# Fitting a Minibinder to a Thioesterase

This site on a thioesterase from Actinomycetota poses a problem of mixed chemistry. Its strands and loops place hydrophobic side chains, which favour burial, beside charged and polar groups, which need water or a suitable partner. A helical minibinder of 79 residues has to accommodate both.

Target sequence: MTVGYVAAVPVRWSDIDMYQHVNHATMVTILEEARVPFLREPFGADITTIGLLIADVRVTYKDQLRLADSPLQVTMWTKRLRAVDFTLGYEVRSIGAAPESKPAVIAESQLAAVHIEEQRLVRLSAQHREYLQRWLRE

Starting binder: MSEQQRMFIEYAANRADRKGVRSLEAYFADLERSAEIDVAQAGEDGEDPAAYRARFQKFIRWLWRLLSGSEEFQAHLRR

This is the structural model for those sequences.
């Protein structure tokens, strides 16, 4: 059984390349859209105080995705949790794919927390850490 | 430009006013001075100070591109 937060992300016509597949560059945008609902609970109240910035992104393409696979199932979890950053894992599947099936795309992103007014790295709060720990997995 | 980027520009203008800073160079010199306290604190929190400094430098490079590319911010500094 796949453990993680699942978001549905629609694929638009403009996301498709000339080979009728989801554009590789657009995949990063799809992951960004997916993490919005996932992170809204712990960070939404702090949006004017704490910024989350991408420090690193890695995407591995295992299979092709097409318009008919929309909306994509994006499963997310916490891969690593540190004092001032955390890493999200992603698995992307077609809408019809079983939760335990091989993902078409695997990714991870490292996010750093920054105090917007002071423009400094900040420690994640106990509430941030508690939420991210609920989704912690390898 | 994202809403988050607009917020960083807006708050940078406010911070520059509070610090009496009138140039990009002075702004980032001030940020780097304040970061030295944070680097020392990282060691007490179990994080490698060099790793903390590397993450801070990534943030600073991102912020530099944002602020140096903002005519609004640069005009604000000239006031």
């Amino acid at each position: 059984m796949t453990v993680g937060y699942v978001a549905a992300v629609p694929v638009r016509w403009s996301d498709i390349d000339m080979y009728q597949h989801v554009n590789h560059a657009t995949m990063v945008t799809i992951l960004e859209e997916a993490r919005v609902p996932f992170l809204r609970e712990p960070f939404g109240a702090d949006i004017t105080t704490i910024g989350l910035l991408i420090a690193d992104v890695r995407v591995t393409y295992k299979d092709q995705l097409r318009l008919a696979d929309s909306p994509l199932q994006v499963t997310m979890w916490t891969k690593r949790l540190r004092a001032v950053d955390f890493t999200l894992g992603y698995e992307v599947r077609s809408i019809g794919a079983a939760p335990e099936s091989k993902p078409a795309v695997i990714a991870e992103s490292q996010l750093a927390a920054v105090h917007i007014e002071e423009q400094r790295l900040v420690r994640l709060s106990a509430q941030h850490r508690e939420y991210l720990q609920r989704w912690l997995r390898e | 430009m994202s809403e988050q980027q607009r917020m960083f520009i807006e708050y940078a203008a406010n911070r520059a006013d509070r610090k009496g800073v009138r140039s990009l160079e002075a702004y980032f010199a001030d940020l780097e001075r304040s970061a030295e306290i944070d680097v020392a604190q990282a060691g007490e929190d179990g994080e490698d100070p060099a790793a903390y400094r590397a993450r801070f430098q990534k943030f600073i490079r991102w912020l530099w591109r944002l602020l140096s590319g903002s005519e609004e911010f640069q005009a604000h500094l000239r006031r």

All the structures and binding effects described here are computed, and none is measured. Each mutant is built from and compared with the template, meaning the best design so far. Mutations are always in the binder.

## A12L and D38T

Problem: Binder Ala12 in helix 1 grazes target Gln119, while Asp38 in helix 2 forms a salt bridge with target Arg120. Does the A12L/D38T mutant lose or gain affinity relative to the starting template?

Solution: It is predicted to lose a great deal, and the template stays. The mutant cannot be placed reliably on the target, so its contacts are unknown. Leucine may crowd a spot that suits alanine, and threonine gives up a charge, but these effects cannot be separated.

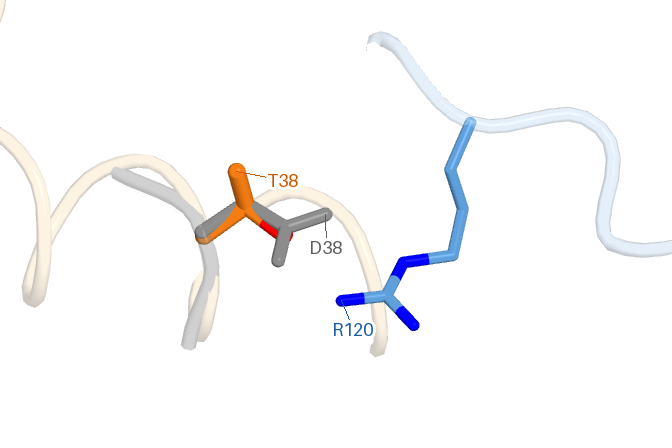
D38T beside target Arg120, overlaid on the template's pose, with the old side chain gray, the new one orange and the target blue. The close-ups each come from a single predicted structure, whose polar contacts are dashed; the discussion ignores those that don't recur across predictions.

## K58L and W62I

Problem: In binder helix 3, Lys58 hydrogen-bonds to the backbone of target Ala55, and Trp62 rests against target Leu53. Predict the outcome of K58L with W62I on complex formation.

Solution: Complex formation is predicted to be disfavoured, so neither mutation is kept. No dependable bound arrangement emerges. A leucine side chain cannot donate a hydrogen bond, and isoleucine offers less surface than tryptophan; either could matter.

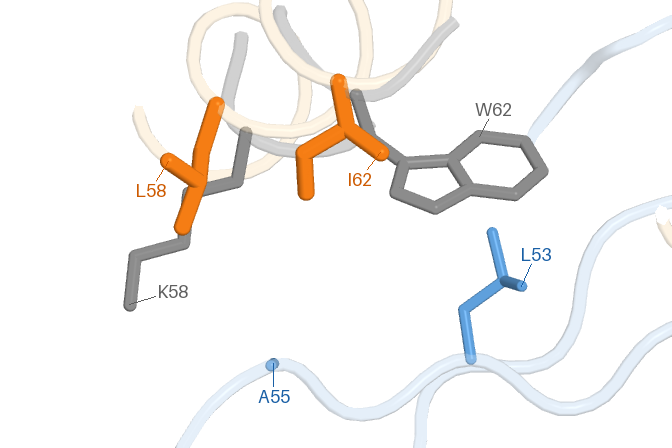
W62I and K58L overlaid on the template's pose, with target Leu53 and Ala55.

## F8W and E47P

Problem: Binder Phe8 in helix 1 nestles among target Leu53, Val114, Ile116 and Gln119, and its backbone hydrogen-bonds to that glutamine. Glu47, in a binder loop, skims target Ala83 and Val84. Verdict on F8W with E47P?

Solution: Strongly detrimental in the prediction, leaving the template unchanged. The modelled complex is too uncertain to supply contacts. Tryptophan may be too large for phenylalanine's niche, or proline may distort the loop.

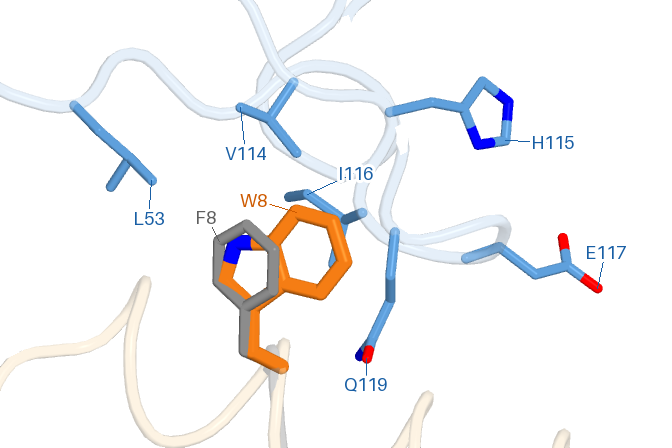
F8W overlaid on the template's pose, among target Leu53, Val114, Ile116 and Gln119.

## A51E and R55L

Problem: In binder helix 3, Ala51 has no lasting target contact. Nearby Arg55 forms a salt bridge with target Asp85 and lies close to target Arg82. Does the binder bind better with A51E and R55L?

Solution: Yes, it is predicted to bind far better, and this mutant becomes the template. Binder Glu51 lies against target Arg82 and forms a salt bridge with it. Leu55 still touches target Asp85 without pairing charges, while binder Phe8 loses contact with target Leu53. Exchanging repulsion for attraction near Arg82 probably explains the gain, though neither mutation can be credited alone.

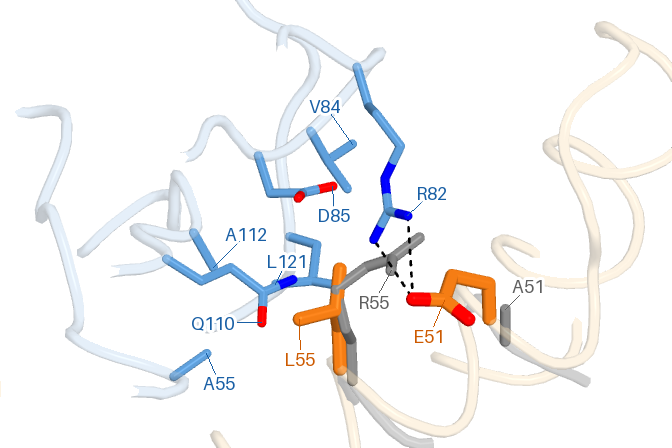
R55L and A51E with target Arg82, Asp85, Ala112 and Leu121.

## Y11D and Y52M

Problem: Binder Tyr11 in helix 1 leans on target Ile116 and Glu117, and Tyr52 in helix 3 covers target Val84 and Leu121. Characterise the effect of Y11D with Y52M on binding.

Solution: Unfavourable: predicted binding suffers, and the pair is dropped. Asp11 keeps both neighbours, but Met52 reaches only Val84, and binder Glu51 loses its packing against target Arg82. Plausible costs are a negative charge beside target Glu117 and reduced cover for target Leu121.

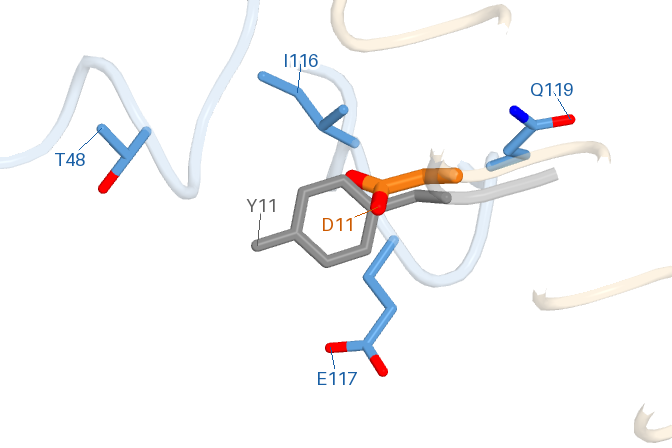
Y11D with target Thr48, Ile116, Glu117 and Gln119.

## Y27E and Y52S

Problem: Binder Tyr27 in helix 2 hydrogen-bonds to target Gln119, while binder Tyr52 spans target Val84 and Leu121. True or false: relative to the template, Y27E with Y52S would favour binding.

Solution: False; the pair is predicted to disfavour binding severely and is not kept. Glu27 hardly reaches Gln119, and Ser52 only brushes target Arg82. Binder Glu47 gains a salt bridge with target Arg82 and a hydrogen bond to the backbone of target Ala83, apparently too little to replace what the tyrosines supply.

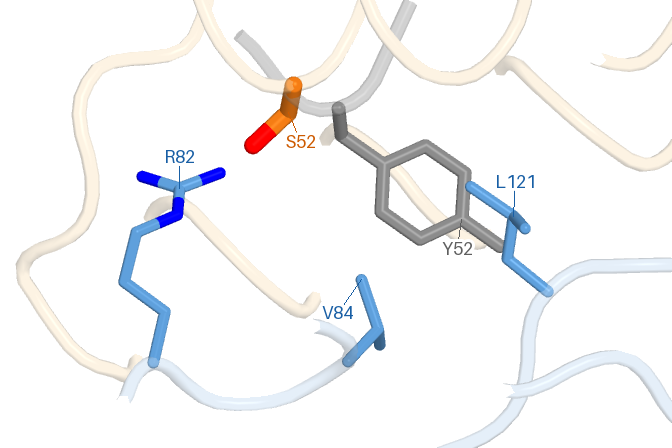
Y52S with target Arg82, Val84 and Leu121.

## E47D and K58Q

Problem: Binder Glu47 now rests on target Ala83, and binder Lys58 touches target Ala55 and hydrogen-bonds to its backbone. Does the E47D/K58Q mutant lose or gain affinity?

Solution: It loses predicted affinity, so the template stands. Gln58 preserves both interactions with Ala55, while Asp47 trades Ala83 for a salt bridge with target Arg123. These contacts do not explain the loss.

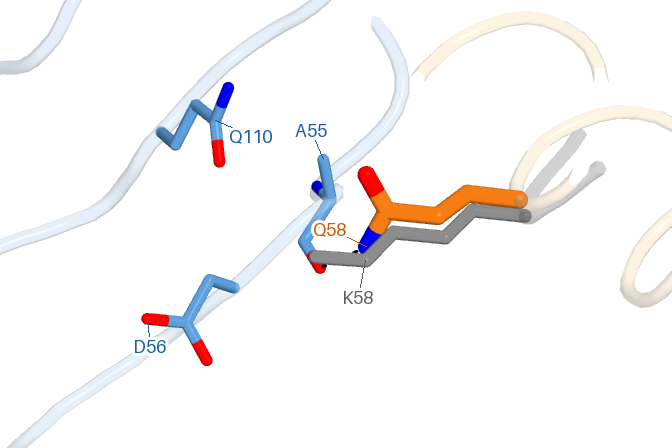
K58Q with target Ala55, Asp56 and Gln110.

## F59L and L63T

Problem: In binder helix 3, Phe59 contacts target Leu53, Val114 and Gln119, and Leu63 also meets that glutamine. Predict the outcome of F59L with L63T on complex formation.

Solution: Complex formation is predicted to be strongly disfavoured, and both mutations are dropped. Leu59 keeps Leu53 and Val114 but exchanges Gln119 for target Arg120, while Thr63 scarcely reaches Gln119. Binder Phe56 gains contact with target Arg120 and Leu121, yet binder Gln4, Met7 and Glu51 lose interactions. Such scattered changes suggest that the binder shifts, perhaps because packing around Gln119 loosens.

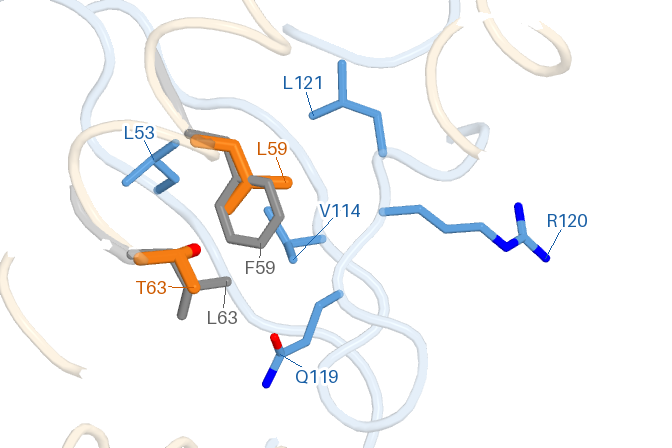
F59L and L63T with target Leu53, Val114, Gln119 and Arg120.

## Y11A and F59V

Problem: Binder Tyr11 lies against target Ile116 and Glu117, and binder Phe59 against target Leu53, Val114 and Gln119. Verdict on Y11A with F59V?

Solution: Beneficial, by prediction, and this mutant becomes the template. Ala11 retains only Ile116, and Val59 only Val114. However, binder Phe8 gains target Gly51 and Leu53, and binder Arg15 hydrogen-bonds to the backbone of target Glu118. Binder Asp45 loses its salt bridge to target Arg123, Glu51 its packing on target Arg82, and Lys58 its bond to target Ala55. Together, the smaller side chains may let helix 1 settle more snugly.

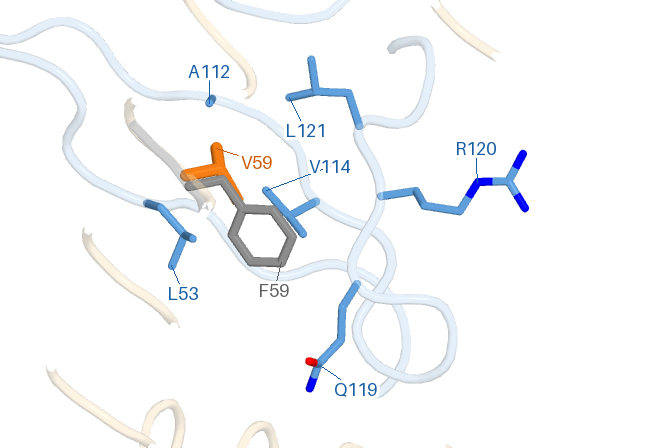
F59V with target Leu53, Val114, Gln119 and Leu121.

## Q4L and A29E

Problem: Binder Gln4 in helix 1 touches target Gly51 and hydrogen-bonds to the backbone of target Leu52. Ala29 in helix 2 has no persistent target partner. Does the binder bind better with Q4L and A29E?

Solution: No, predicted binding is about the same, and the template stays. Leu4 only skims target Gly51, Leu52, Leu53 and Ile116, and Glu29 finds no partner. The lost hydrogen bond may be worth little more than a bond to water.

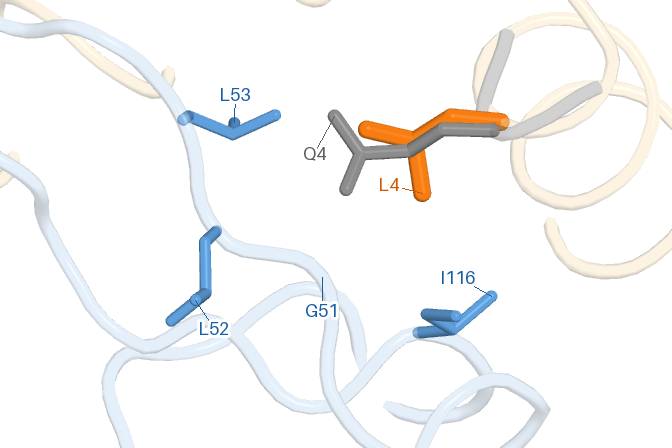
Q4L with target Gly51, Leu52, Leu53 and Ile116.

## L31Y and V59S

Problem: Binder Leu31 in helix 2 sits against target Gln119, and binder Val59 against target Val114. Characterise the effect of L31Y with V59S on binding.

Solution: Unfavourable: modelled binding suffers greatly, so neither is kept. Tyr31 holds the Gln119 contact and adds a bond to its backbone, but Ser59 merely grazes target Val114 and Leu121. Binder Lys58 gains a salt bridge with target Asp56, while binder Arg15 and Arg18 lose hydrogen bonds to the target backbone and Ser34 leaves target Arg120. Serine is probably too small and polar for this hydrophobic spot, and tyrosine's bulk may also disturb the fit.

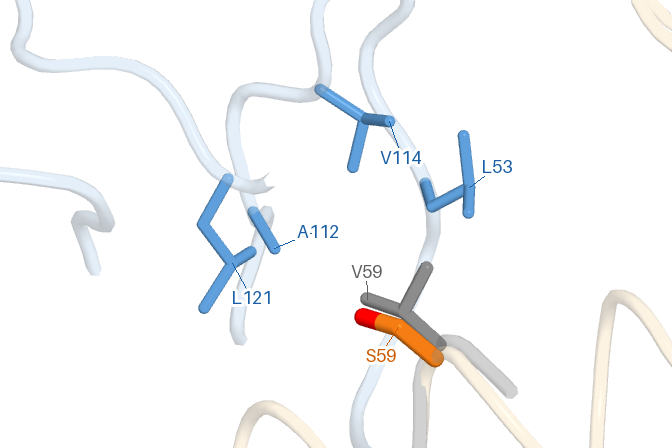
V59S with target Leu53, Ala112, Val114 and Leu121.

## R18H and D38Q

Problem: Binder Arg18 in helix 1 forms salt bridges with target Glu117 and Glu118 and bonds to the Glu117 backbone. Binder Asp38 pairs with target Arg120. True or false: R18H with D38Q would favour binding.

Solution: False; binding is predicted to be essentially unaffected, and the template remains. His18 makes no lasting contact, while Gln38 lies against Arg120. Binder Ser34 loses that arginine, and binder Lys58 pairs with target Asp56. The original salt bridges may contribute little, or the new one may offset their loss.

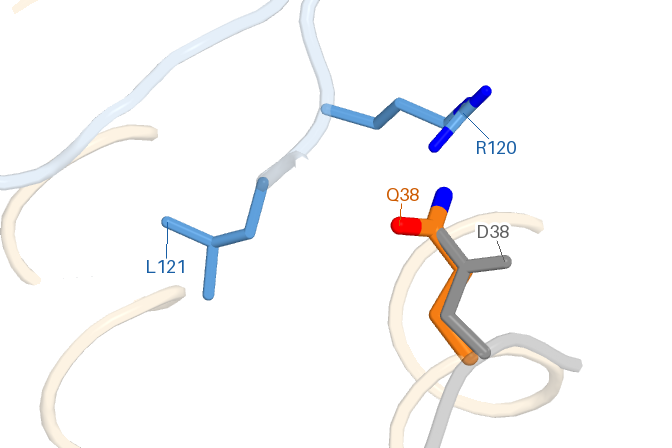
D38Q with target Arg120 and Leu121.

## F56K and W62S

Problem: In binder helix 3, Phe56 contacts target Leu121 and Trp62 contacts target Leu53. Does the F56K/W62S mutant lose or gain affinity?

Solution: It is expected to lose affinity and is set aside. Lys56 still touches Leu121, while Ser62 gives up Leu53 and hydrogen-bonds to the backbone of target Ile54. Binder Leu63 picks up Leu53, Lys58 pairs with target Asp56, and Ser34 leaves target Arg120. Losing tryptophan's broad surface is a plausible cause, although the added charge may contribute.

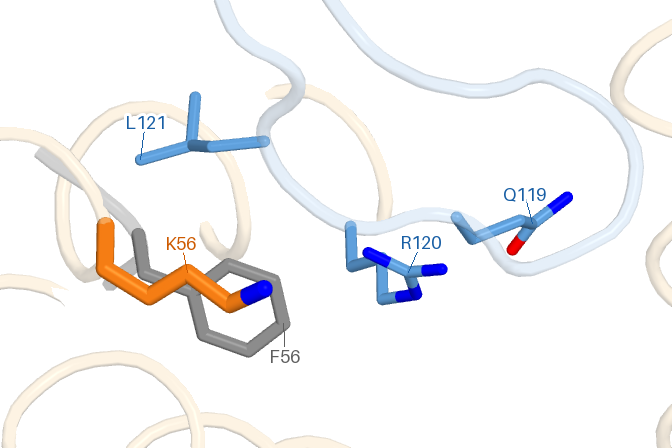
F56K with target Gln119, Arg120 and Leu121.

## S34Q and F56S

Problem: Binder Ser34 in helix 2 touches target Arg120, and binder Phe56 rests on target Leu121. Predict the outcome of S34Q with F56S on complex formation.

Solution: Complex formation is predicted to be favoured, making this mutant the template. Gln34 stays against Arg120, and Ser56 hardly reaches Leu121. Binder Lys58 regains its bond to the backbone of target Ala55, while binder Leu31 leaves target Gln119. Longer glutamine may suit the arginine, or removing the ring may ease the fit of helix 3; the contacts do not settle this.

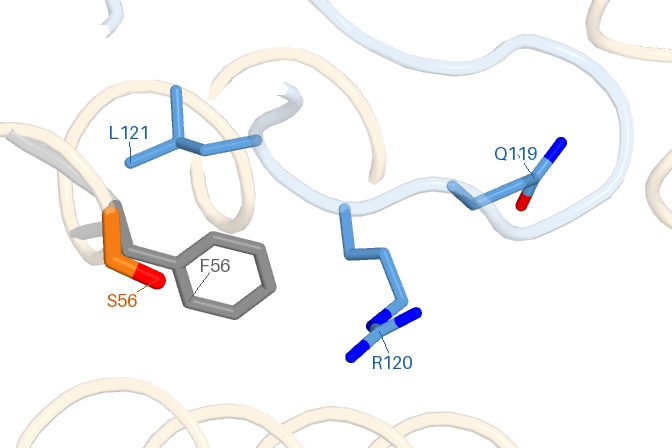
F56S with target Gln119, Arg120 and Leu121.

## Q4L and Q5D

Problem: Binder Gln4 still meets target Gly51 and the Leu52 backbone, while its helix 1 neighbour Gln5 has no stable target contact. Verdict on Q4L with Q5D?

Solution: Neutral in the prediction, so the template holds. Leu4 again makes only glancing contacts, Asp5 engages nothing steadily, and binder Glu51 gains a salt bridge with target Arg80. Both Q4L mutants suggest that the glutamine's hydrogen bond is dispensable.

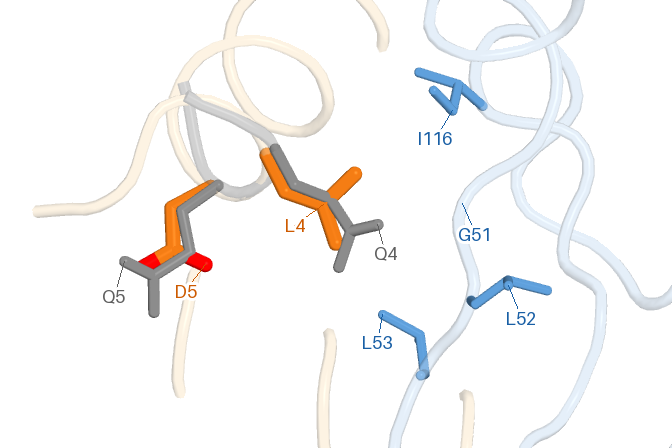
Q4L and Q5D with target Gly51, Leu52, Leu53 and Ile116.

## A12Q and L63M

Problem: Binder Ala12 lightly touches target Gln119, and binder Leu63 sits against it. Does the binder bind better with A12Q and L63M?

Solution: No, predicted binding is far worse, and neither is kept. Gln12 hydrogen-bonds to the backbone of target Ile116, and Met63 retains Gln119. However, binder Gln4 loses target Gly51 and Leu52, and binder Met7 loses target Thr48. A larger residue at position 12 may displace helix 1, which would also fit the A12L mutant, though methionine could share the blame.

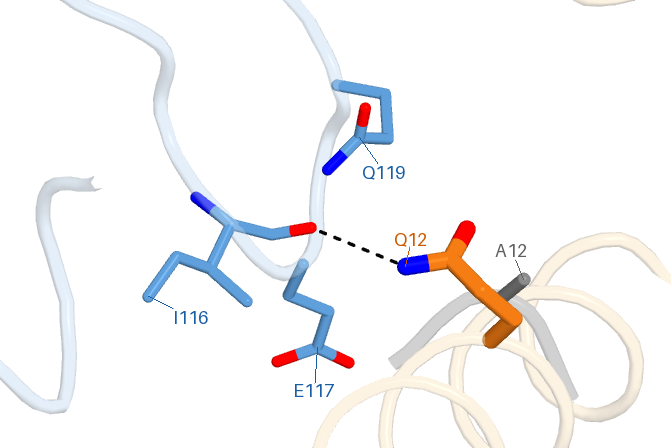
A12Q with target Ile116, Glu117 and Gln119.

## What this target wants from a binder

The best design carries Y11A, S34Q, A51E, R55L, F56S and F59V. It is predicted to bind far better than the start, with a confidently modelled interface.

Final binder: MSEQQRMFIEAAANRADRKGVRSLEAYFADLERQAEIDVAQAGEDGEDPAEYRALSQKVIRWLWRLLSGSEEFQAHLRR

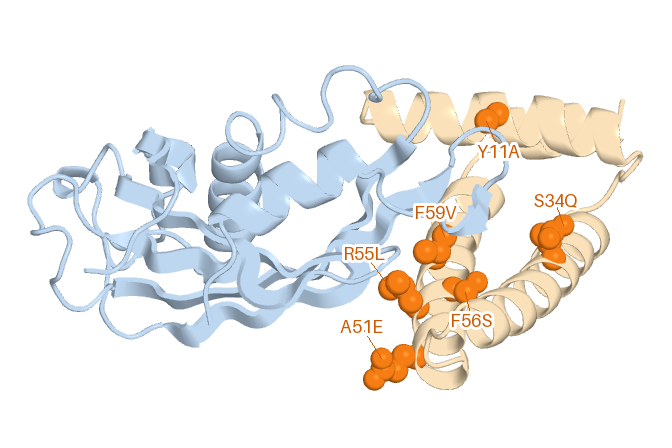
The whole final complex, with the target pale blue, the binder pale orange and side chains that differ from the start as orange spheres.

Because mutations come in pairs, preferences at single positions are inferences. The predictions favour a hydrophobic centre in which binder Met7, Phe8, Val59 and Trp62 together cover target Leu53, Val114 and Ile116. Beside it, they favour aromatic Tyr52 over target Val84 and Leu121, with binder Tyr27 hydrogen-bonding to target Gln119 and Leu63 supporting it.

Near target Arg82, they favour an acid at binder position 51 combined with a nonpolar residue at 55. They also favour alanine at 11 and 12, and glutamine at 34 paired with serine at 56. The binder's polar contacts at 4, 18 and 38 appear more negotiable.

The predictions argue against extra bulk at binder positions 8 and 12, serine at 52, 59 or 62, and like charges beside target Arg82 or Glu117. Overall, they favour side chains sized to the hydrophobic surface over added hydrogen bonds that come at the expense of that fit.